The target is 30S ribosomal protein S23 from Bacteroidota.

Target sequence: MFLNLKHKSLDVYLVIRELVKETYKVNILLPVEERFNMIQQIRRAAISVKLNLAEGSTRKSEAERRRFYEISRGSEVEIDAALESAVDLNYFVIEDLNHIGVLLNRCFAMISKMIEK

Starting nanobody, numbered sequentially along the chain: QVQLVESGGGLVQAGGSLRLSCAASGFTFSTNYTYWYRQAPGKEREWVAAIYRVEGITRYADSVKGRFTISRDNAKNTVYLQMNSLKPEDTAVYYCNVAVFLRGGGAPRYWGQGTQVTVSA

The predicted pose of the binder on its target:
Amino acid sequence: MFLNLKHKSLDVYLVIRELVKETYKVNILLPVEERFNMIQQIRRAAISVKLNLAEGSTRKSEAERRRFYEISRGSEVEIDAALESAVDLNYFVIEDLNHIGVLLNRCFAMISKMIEK
Amino acid sequence: QVQLVESGGGLVQAGGSLRLSCAASGFTFSTNYTYWYRQAPGKEREWVAAIYRVEGITRYADSVKGRFTISRDNAKNTVYLQMNSLKPEDTAVYYCNVAVFLRGGGAPRYWGQGTQVTVSA
Repeated sequence: MFLNLKHKSLDVYLVIRELVKETYKVNILLPVEERFNMIQQIRRAAISVKLNLAEGSTRKSEAERRRFYEISRGSEVEIDAALESAVDLNYFVIEDLNHIGVLLNRCFAMISKMIEK
Repeated sequence: QVQLVESGGGLVQAGGSLRLSCAASGFTFSTNYTYWYRQAPGKEREWVAAIYRVEGITRYADSVKGRFTISRDNAKNTVYLQMNSLKPEDTAVYYCNVAVFLRGGGAPRYWGQGTQVTVSA
């Protein structure tokens, strides 16, 4: 926001911003009993996607950039796995998660291409 | 004992409106998730709409967006589905479904018996 950094113009960064918003919206729907468990872990993972992508984009070494991008992508997997458990526990049906699912898939694909470069 | 009773179905001409009701006993809608589903003859049951415990949050299937509105009356412990601009394709048995959150975790689901909606051309 205040730093004038190149990653802010990346398409993946824009998708990540929307992913974080949607993740928090979905999280507020989870039961209060999960506040210090599932909700907390999902929130941490969502922020981790964004922070690790942003940090990786500032590194001069390709190896370091890849390492941070891999952590970012791994945090998406954590969100996906936690949401699967939410469905297993009947907190959601799949249709409740249509929008976040689209964002996760887009973001995962974009970060994976960045890692492969 | 959790019970759900749908009402308000019937026969209506295309372009018409109906309001379905889902009355509950044994739990409170305002603290749980409520869904409307529908099933046409020979087809799988499909999700239509959801209303959540957080005020102002609702979701709709693409096929009904802009025509159907899900709402809740906490005083009557009742959830509604207002169906406008009805089409013959909306003909189905409509079911109310609730996910009832337990203190220990999990959210068992309960179904009503359904109400028939028939939309004639």

All structures and binding outcomes here were computed, not measured.

Round 1 introduced R59Y/F101L/L102A/R109K into the starting binder. In CDR2, R59 had formed a salt bridge with target E22. In CDR3, F101 had rested on target P31 and Y91, L102 had grazed target E33, and R109 had hydrogen-bonded to the target's N90 backbone. Predicted affinity fell sharply. No reliable pose emerged, perhaps because a charge pair and an aromatic contact went together.

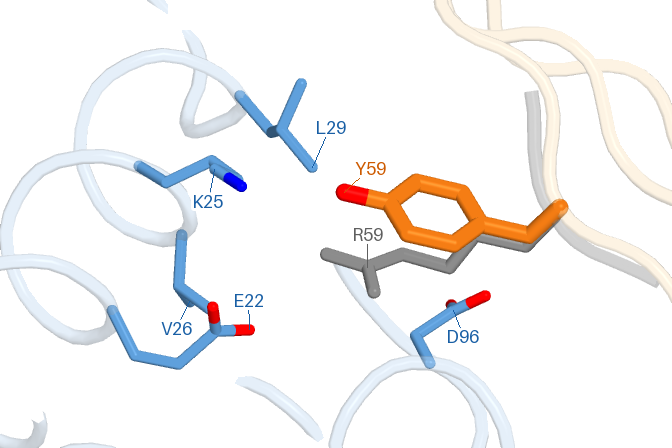
R59Y near target E22 and D96, overlaid on the earlier pose, with the old side chain gray, the new one orange and target residues blue. Throughout, dashed lines are the polar contacts of just the one model drawn; some don't hold up in repeat predictions, and the text doesn't count them.

Round 2 tried Y33L/A107D/R109T. Y33, in CDR1, had packed on target L29 and F92 and bonded to the target's L29 and L30 backbone, while CDR3's A107 lay along target L89 to Y91. The result was a large drop in predicted affinity. The binding mode was uncertain, and aspartate may have suited that close backbone approach poorly.

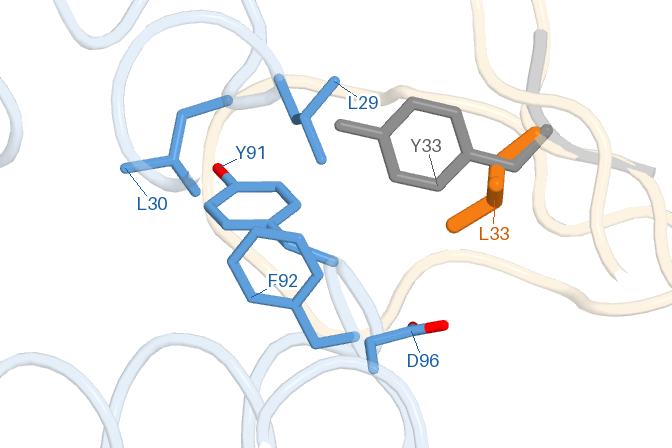
Y33L near target L29 and F92, overlaid on the earlier pose.

Y52L/G105D/R109Q followed in round 3. CDR2's Y52 had covered target L29 and hydrogen-bonded to target D96, whereas CDR3's G105 only brushed target Y91. Predicted affinity fell steeply. The complex could not be modelled with confidence, possibly because leucine has no hydroxyl to offer the carboxylate.

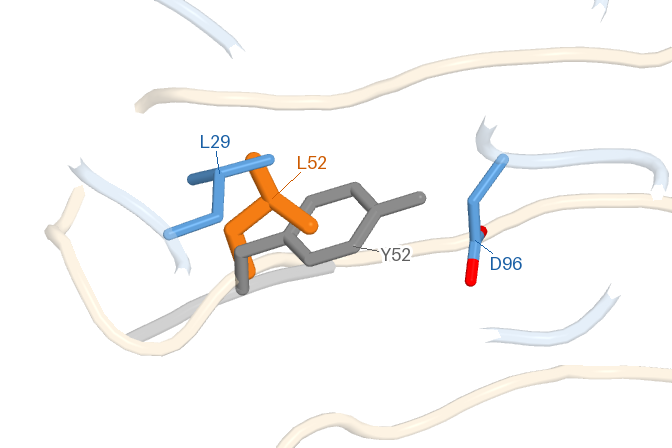
Y52L near target L29 and D96, overlaid on the earlier pose.

In round 4, R53N/G106F/R109V replaced three hydrogen-bonding residues: R53 had reached the target's L30 backbone, R109 its N90 backbone, and the G106 main chain its Y91. Predicted affinity was much lower. No pose was dependable, and phenylalanine may have strained a loop that relied on glycine's flexibility.

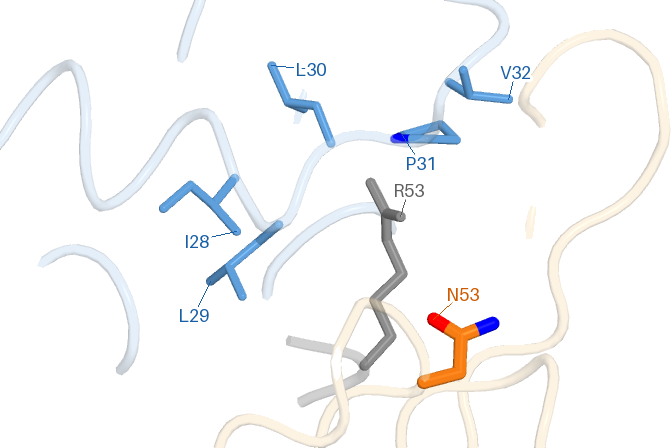
R53N near target I28 and L30.

Round 5 combined A50Q/F101R/G106F, changing a CDR2 alanine at the edge of target D96 and both F101 and G106 beside target Y91. Predicted affinity fell. Placement was again uncertain, and arginine was plausibly a poor partner for the proline and tyrosine rings.

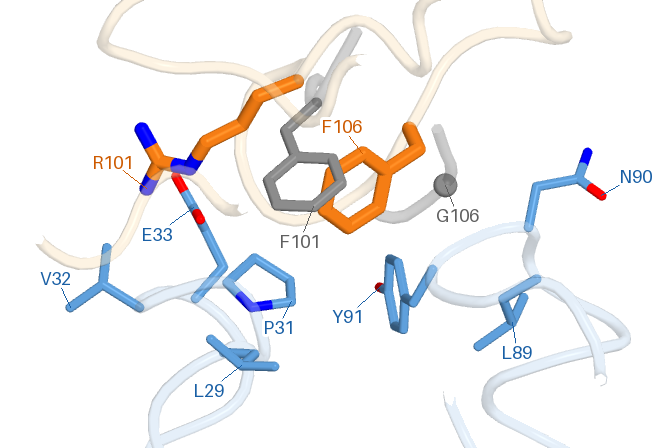
F101R and G106F near target P31 and Y91, overlaid on the earlier pose.

Round 6 brought F29L/Y33N/R109Y. Binder F29 had no lasting target contact, while Y33 and R109 had bonded to the target backbone. Predicted affinity rose, and this became the current lead. N33 bonded to the target's Y91 backbone and Y109 packed on target N90. Elsewhere, R59 gained a salt bridge to target D96 as Y35 lost that residue, A107 gained a bond to target N90, and R53 released target L30. The smaller residue at 33 may have let the loops resettle, though no mutation was tested alone.

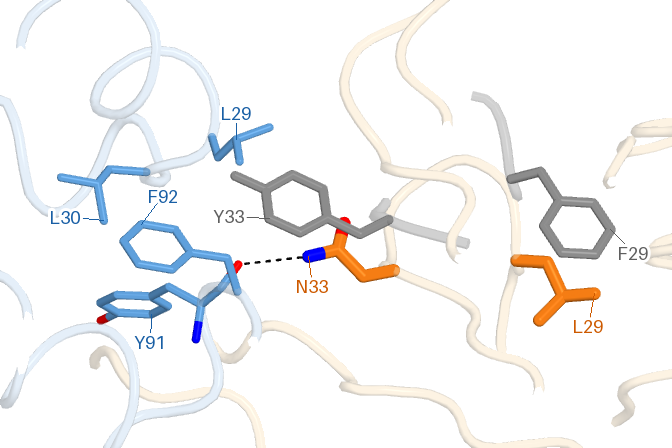
Y33N and F29L with target L29, Y91 and F92.

Round 7 applied N33R/Y35F/F101L to this lead, where N33 held the target's Y91 backbone, CDR1's Y35 touched target V93, and F101 covered target P31 and Y91. Predicted affinity dropped far below the lead's. With no trustworthy pose, crowding by arginine and reduced packing by leucine remained only possibilities.

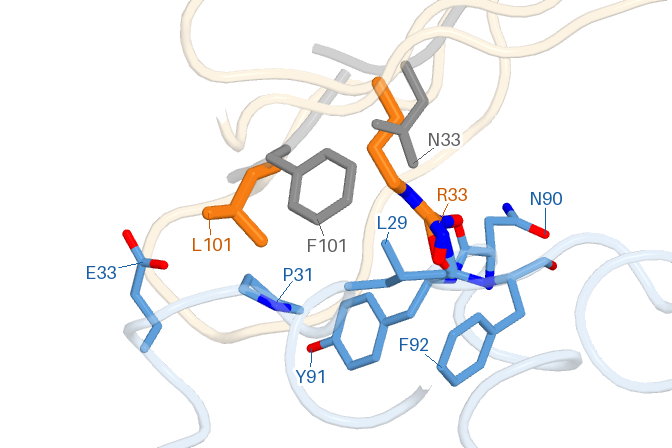
F101L and N33R near target P31 and Y91.

Y52Q/A99D/F101A, in round 8, changed the aromatics on target L29 and P31, plus a CDR3 alanine skimming target N90. A large fall in predicted affinity followed. The model found no convincing placement, probably in part because both rings were gone.

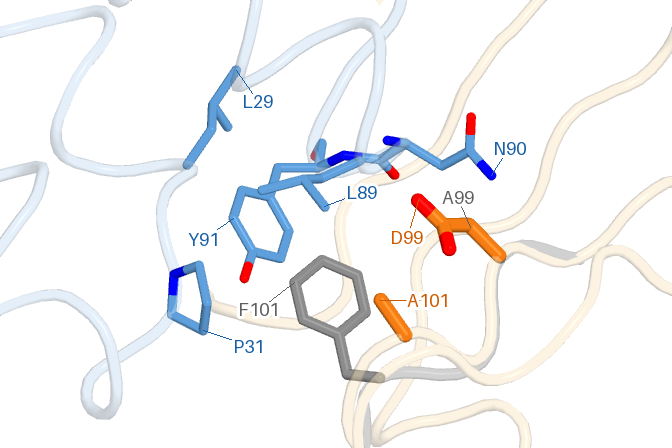
F101A and A99D near target P31 and N90, overlaid on the earlier pose.

Round 9 tested I57E/A99N/Y109R. CDR2's I57 had leaned on target L29, Y109 had packed on target N90, and A99 had scarcely reached it. Predicted affinity rose, making this the current lead. E57 and R109 kept the packing, while N99 pressed against target N90 and bonded to its backbone. Y35 regained target D96, R59 lost its salt bridge there, and R53 bonded to the target's I28 backbone. The new amide, long enough to reach a backbone partner, was a plausible contributor.

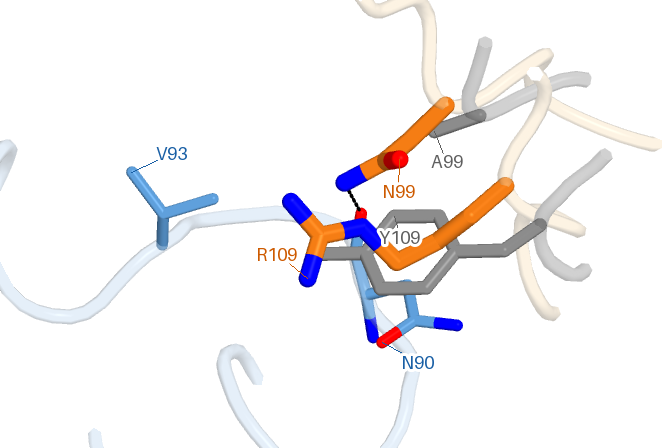
Y109R and A99N near target N90 and V93.

In round 10 came Y35R/R53M/R59K. Y35 had contacted target V93 and D96, R53 the target's I28 and L30 backbone, and R59 target E22 and D96. Predicted affinity fell heavily. R35 formed a salt bridge with target D96, but M53 made only glancing contact and K59 did not reach target E22. Those losses may have outweighed the new pair.

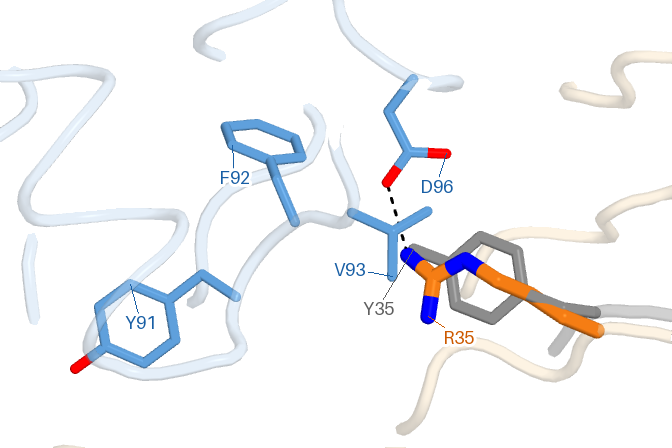
Y35R near target V93 and D96.

Round 11 used L29F/Y35R/R59K, pairing the same mutations beside target D96 with one at a binder position lacking steady contact. Predicted affinity again fell a long way. R35 made its salt bridge, but the one to target E22 was absent, and N99 and A107 loosened their hold on target N90. Losing R53 therefore could not explain both setbacks.

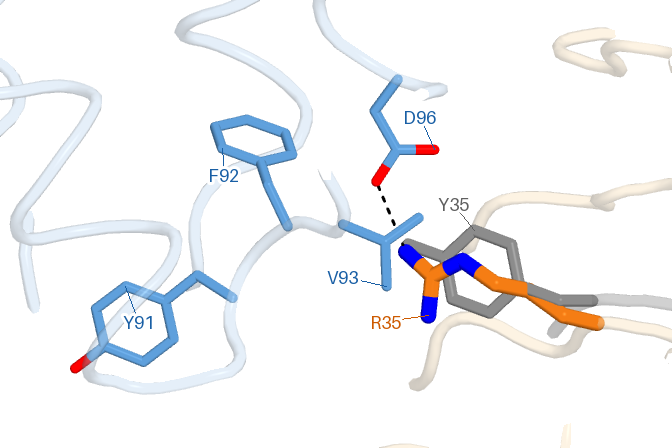
Y35R among target Y91, F92, V93 and D96.

Y35F/V54I/G106D made up round 12. Y35 had bonded to target D96, CDR2's V54 had nestled against target I28 and L29, and G106 had bonded to target Y91. The fall in predicted affinity was large. No pose was secure; the missing hydroxyl or the replaced loop glycine could have been responsible.

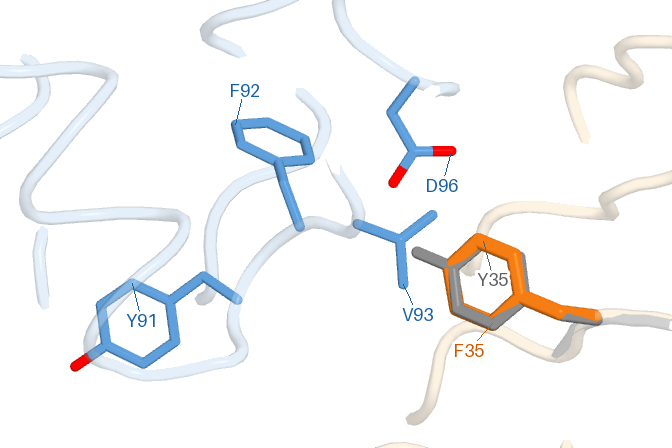
Y35F near target V93 and D96, overlaid on the earlier pose.

Round 13 introduced Y35G/A50D/N99D, at two positions facing target D96 and one bonded to the target's N90 backbone. Predicted affinity plunged. The binder had no clear placement, plausibly because D50 put like charges together and D99 lacked asparagine's hydrogen-bond donor.

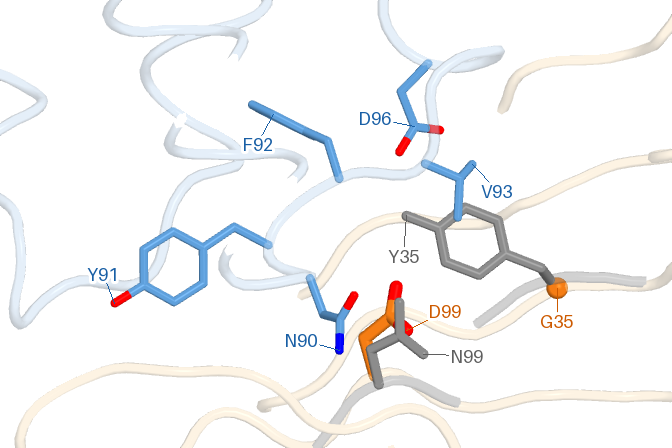
Y35G and N99D near target N90 and D96, overlaid on the earlier pose.

For round 14 the mutations were E57I/A107G/P108E. E57 had packed on target L29, A107 had bonded to target L89 and N90, and P108 had grazed the latter. Predicted affinity held about level, and the lead was kept. I57 packed similarly and G107 retained the main-chain bonds, suggesting that the alanine's methyl mattered little.

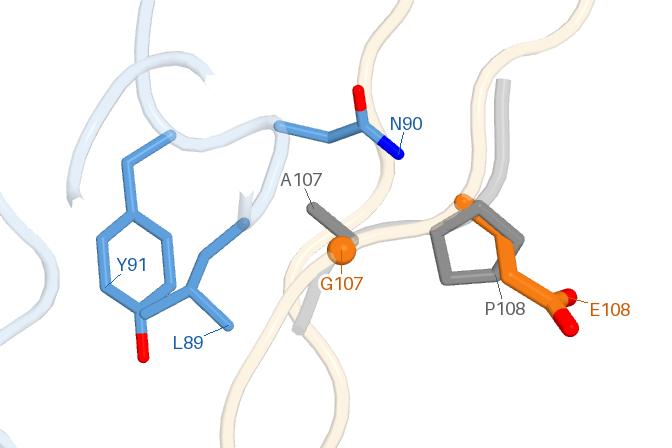
A107G and P108E near target L89 and N90.

Round 15 tried N33G/Y35R/R59K/P108I. N33 now only brushed target L29 and Y91, and P108 target N90, while Y35 and R59 engaged target D96 and R59 also held target E22. Predicted affinity rose, and the variant became the current lead. R35 paired with target D96 and K59 bonded to its backbone. Neither G33 nor I108 made steady contact, but N32 now packed on target L29 and bonded to the target's Y91 backbone. E57 left target L29 for a salt bridge with target K25, R53 let go of target L30, and N99 lost some packing. Since Y35R/R59K had featured in two large falls, context evidently mattered, perhaps because G33 let CDR1 shift; I108 could also have contributed.

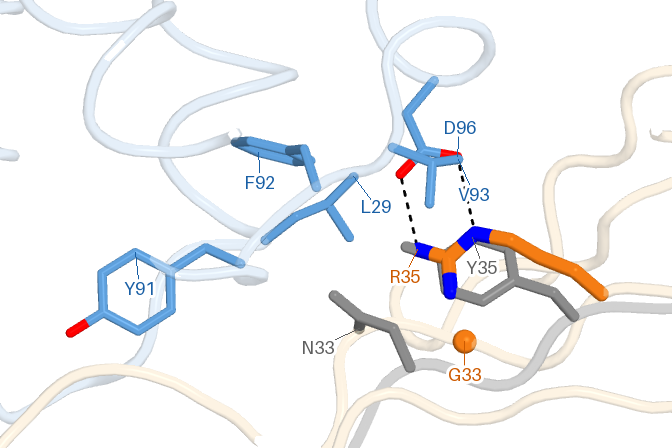
Y35R and N33G near target L29, Y91 and D96.

Round 16 put R35S/G105V/R109K on the new lead. R35 had held target V93 and D96, G105 had skimmed target Y91, and R109 had rested on target N90. Predicted affinity fell sharply. The pose became unreliable, perhaps because serine is too short and uncharged to replace the salt bridge.

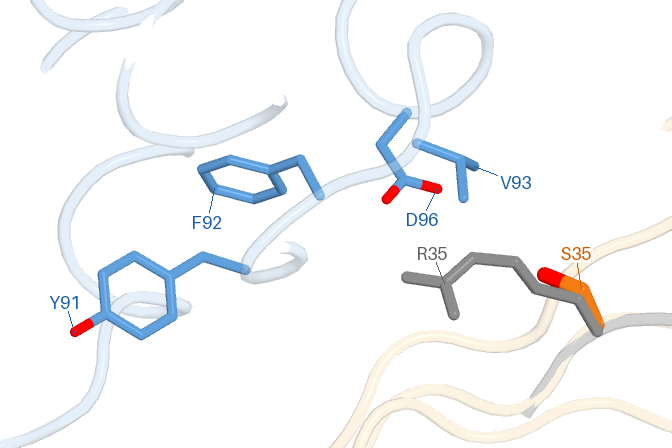
R35S near target V93 and D96, overlaid on the earlier pose.

N32W/Y52R/R109E, in round 17, altered the residues bridging target L29 to Y91 and to D96, and one against target N90. Predicted affinity ended far lower. W32 made no lasting contact, E109 kept its packing, and K59 lost its bond. R52 reached the target's D96 backbone but sat near target K25, where repulsion probably counted against it.

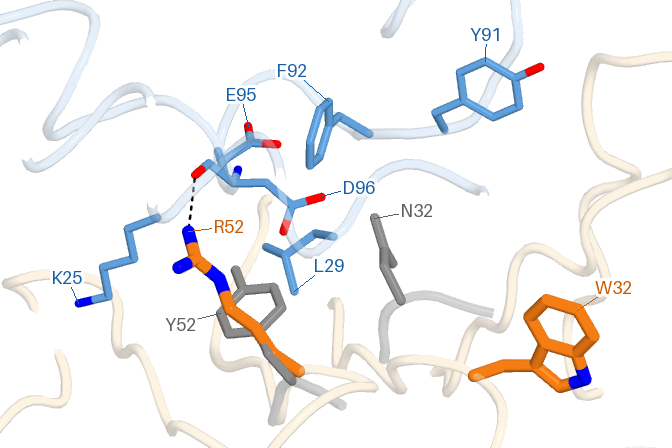
Y52R and N32W near target K25, L29 and D96.

Round 18 tested R35G/V54G/F101Y, at the salt bridge to target D96 and the packing on target I28 to P31. Predicted affinity suffered a large fall. No credible pose remained, and with two contacting side chains removed, the added hydroxyl could not be judged.

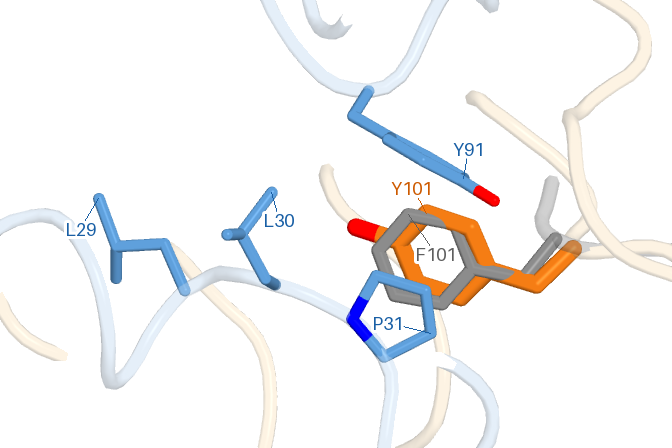
F101Y near target L30, P31 and Y91.

Round 19 made K59R/N99A/F101L. K59 and N99 had bonded to the target's D96 and N90 backbone respectively, and F101 had covered target L30, P31 and Y91. Predicted affinity fell. R59 recovered target E22, and R53 and R109 regained backbone bonds, but A99 lost its bond and L101 missed target L30. N32 also slipped off target L29, and E57 off target K25. The losses apparently outweighed the gains.

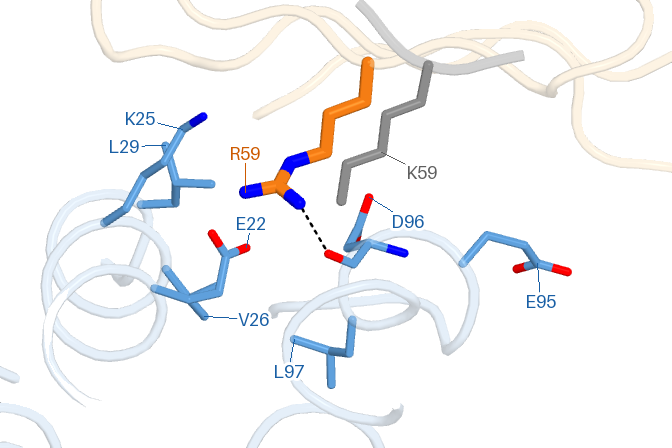
K59R near target E22 and D96.

The best design was that of round 15, with a confidently modelled interface and predicted affinity far above the start. It carried F29L/Y33G/Y35R/I57E/R59K/A99N/P108I.

Final sequence: QVQLVESGGGLVQAGGSLRLSCAASGFTLSTNGTRWYRQAPGKEREWVAAIYRVEGETKYADSVKGRFTISRDNAKNTVYLQMNSLKPEDTAVYYCNVNVFLRGGGAIRYWGQGTQVTVSA

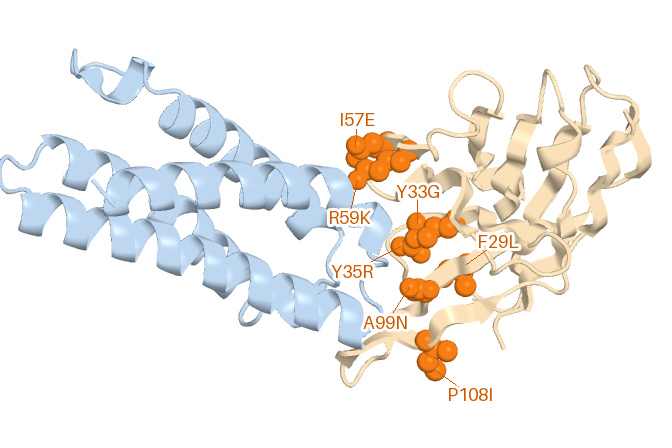
The final complex, with the target pale blue, the binder pale orange and side chains that differ from the start as orange spheres.

Although mutations were never tested singly, the predictions favored a consistent pattern. The target's nonpolar I28 to P31 stretch suited binder Y52, V54 and F101, and every variant replacing one of them fell. Target D96 suited hydrogen-bond donors at 35, 52 and 59, with arginine at 35 favored only alongside G33 and I108. Target L89 to Y91 was held through the amides of N32 and N99 and the main chain of G106 and a small residue at 107. At the edges, E57 paired with target K25, framework W47 packed on target E95, and R53 bonded to the target's I28 backbone. The predictions argued against acids near target D96, positive charge at 52, bulk at 32, and replacing the glycines at 105 and 106.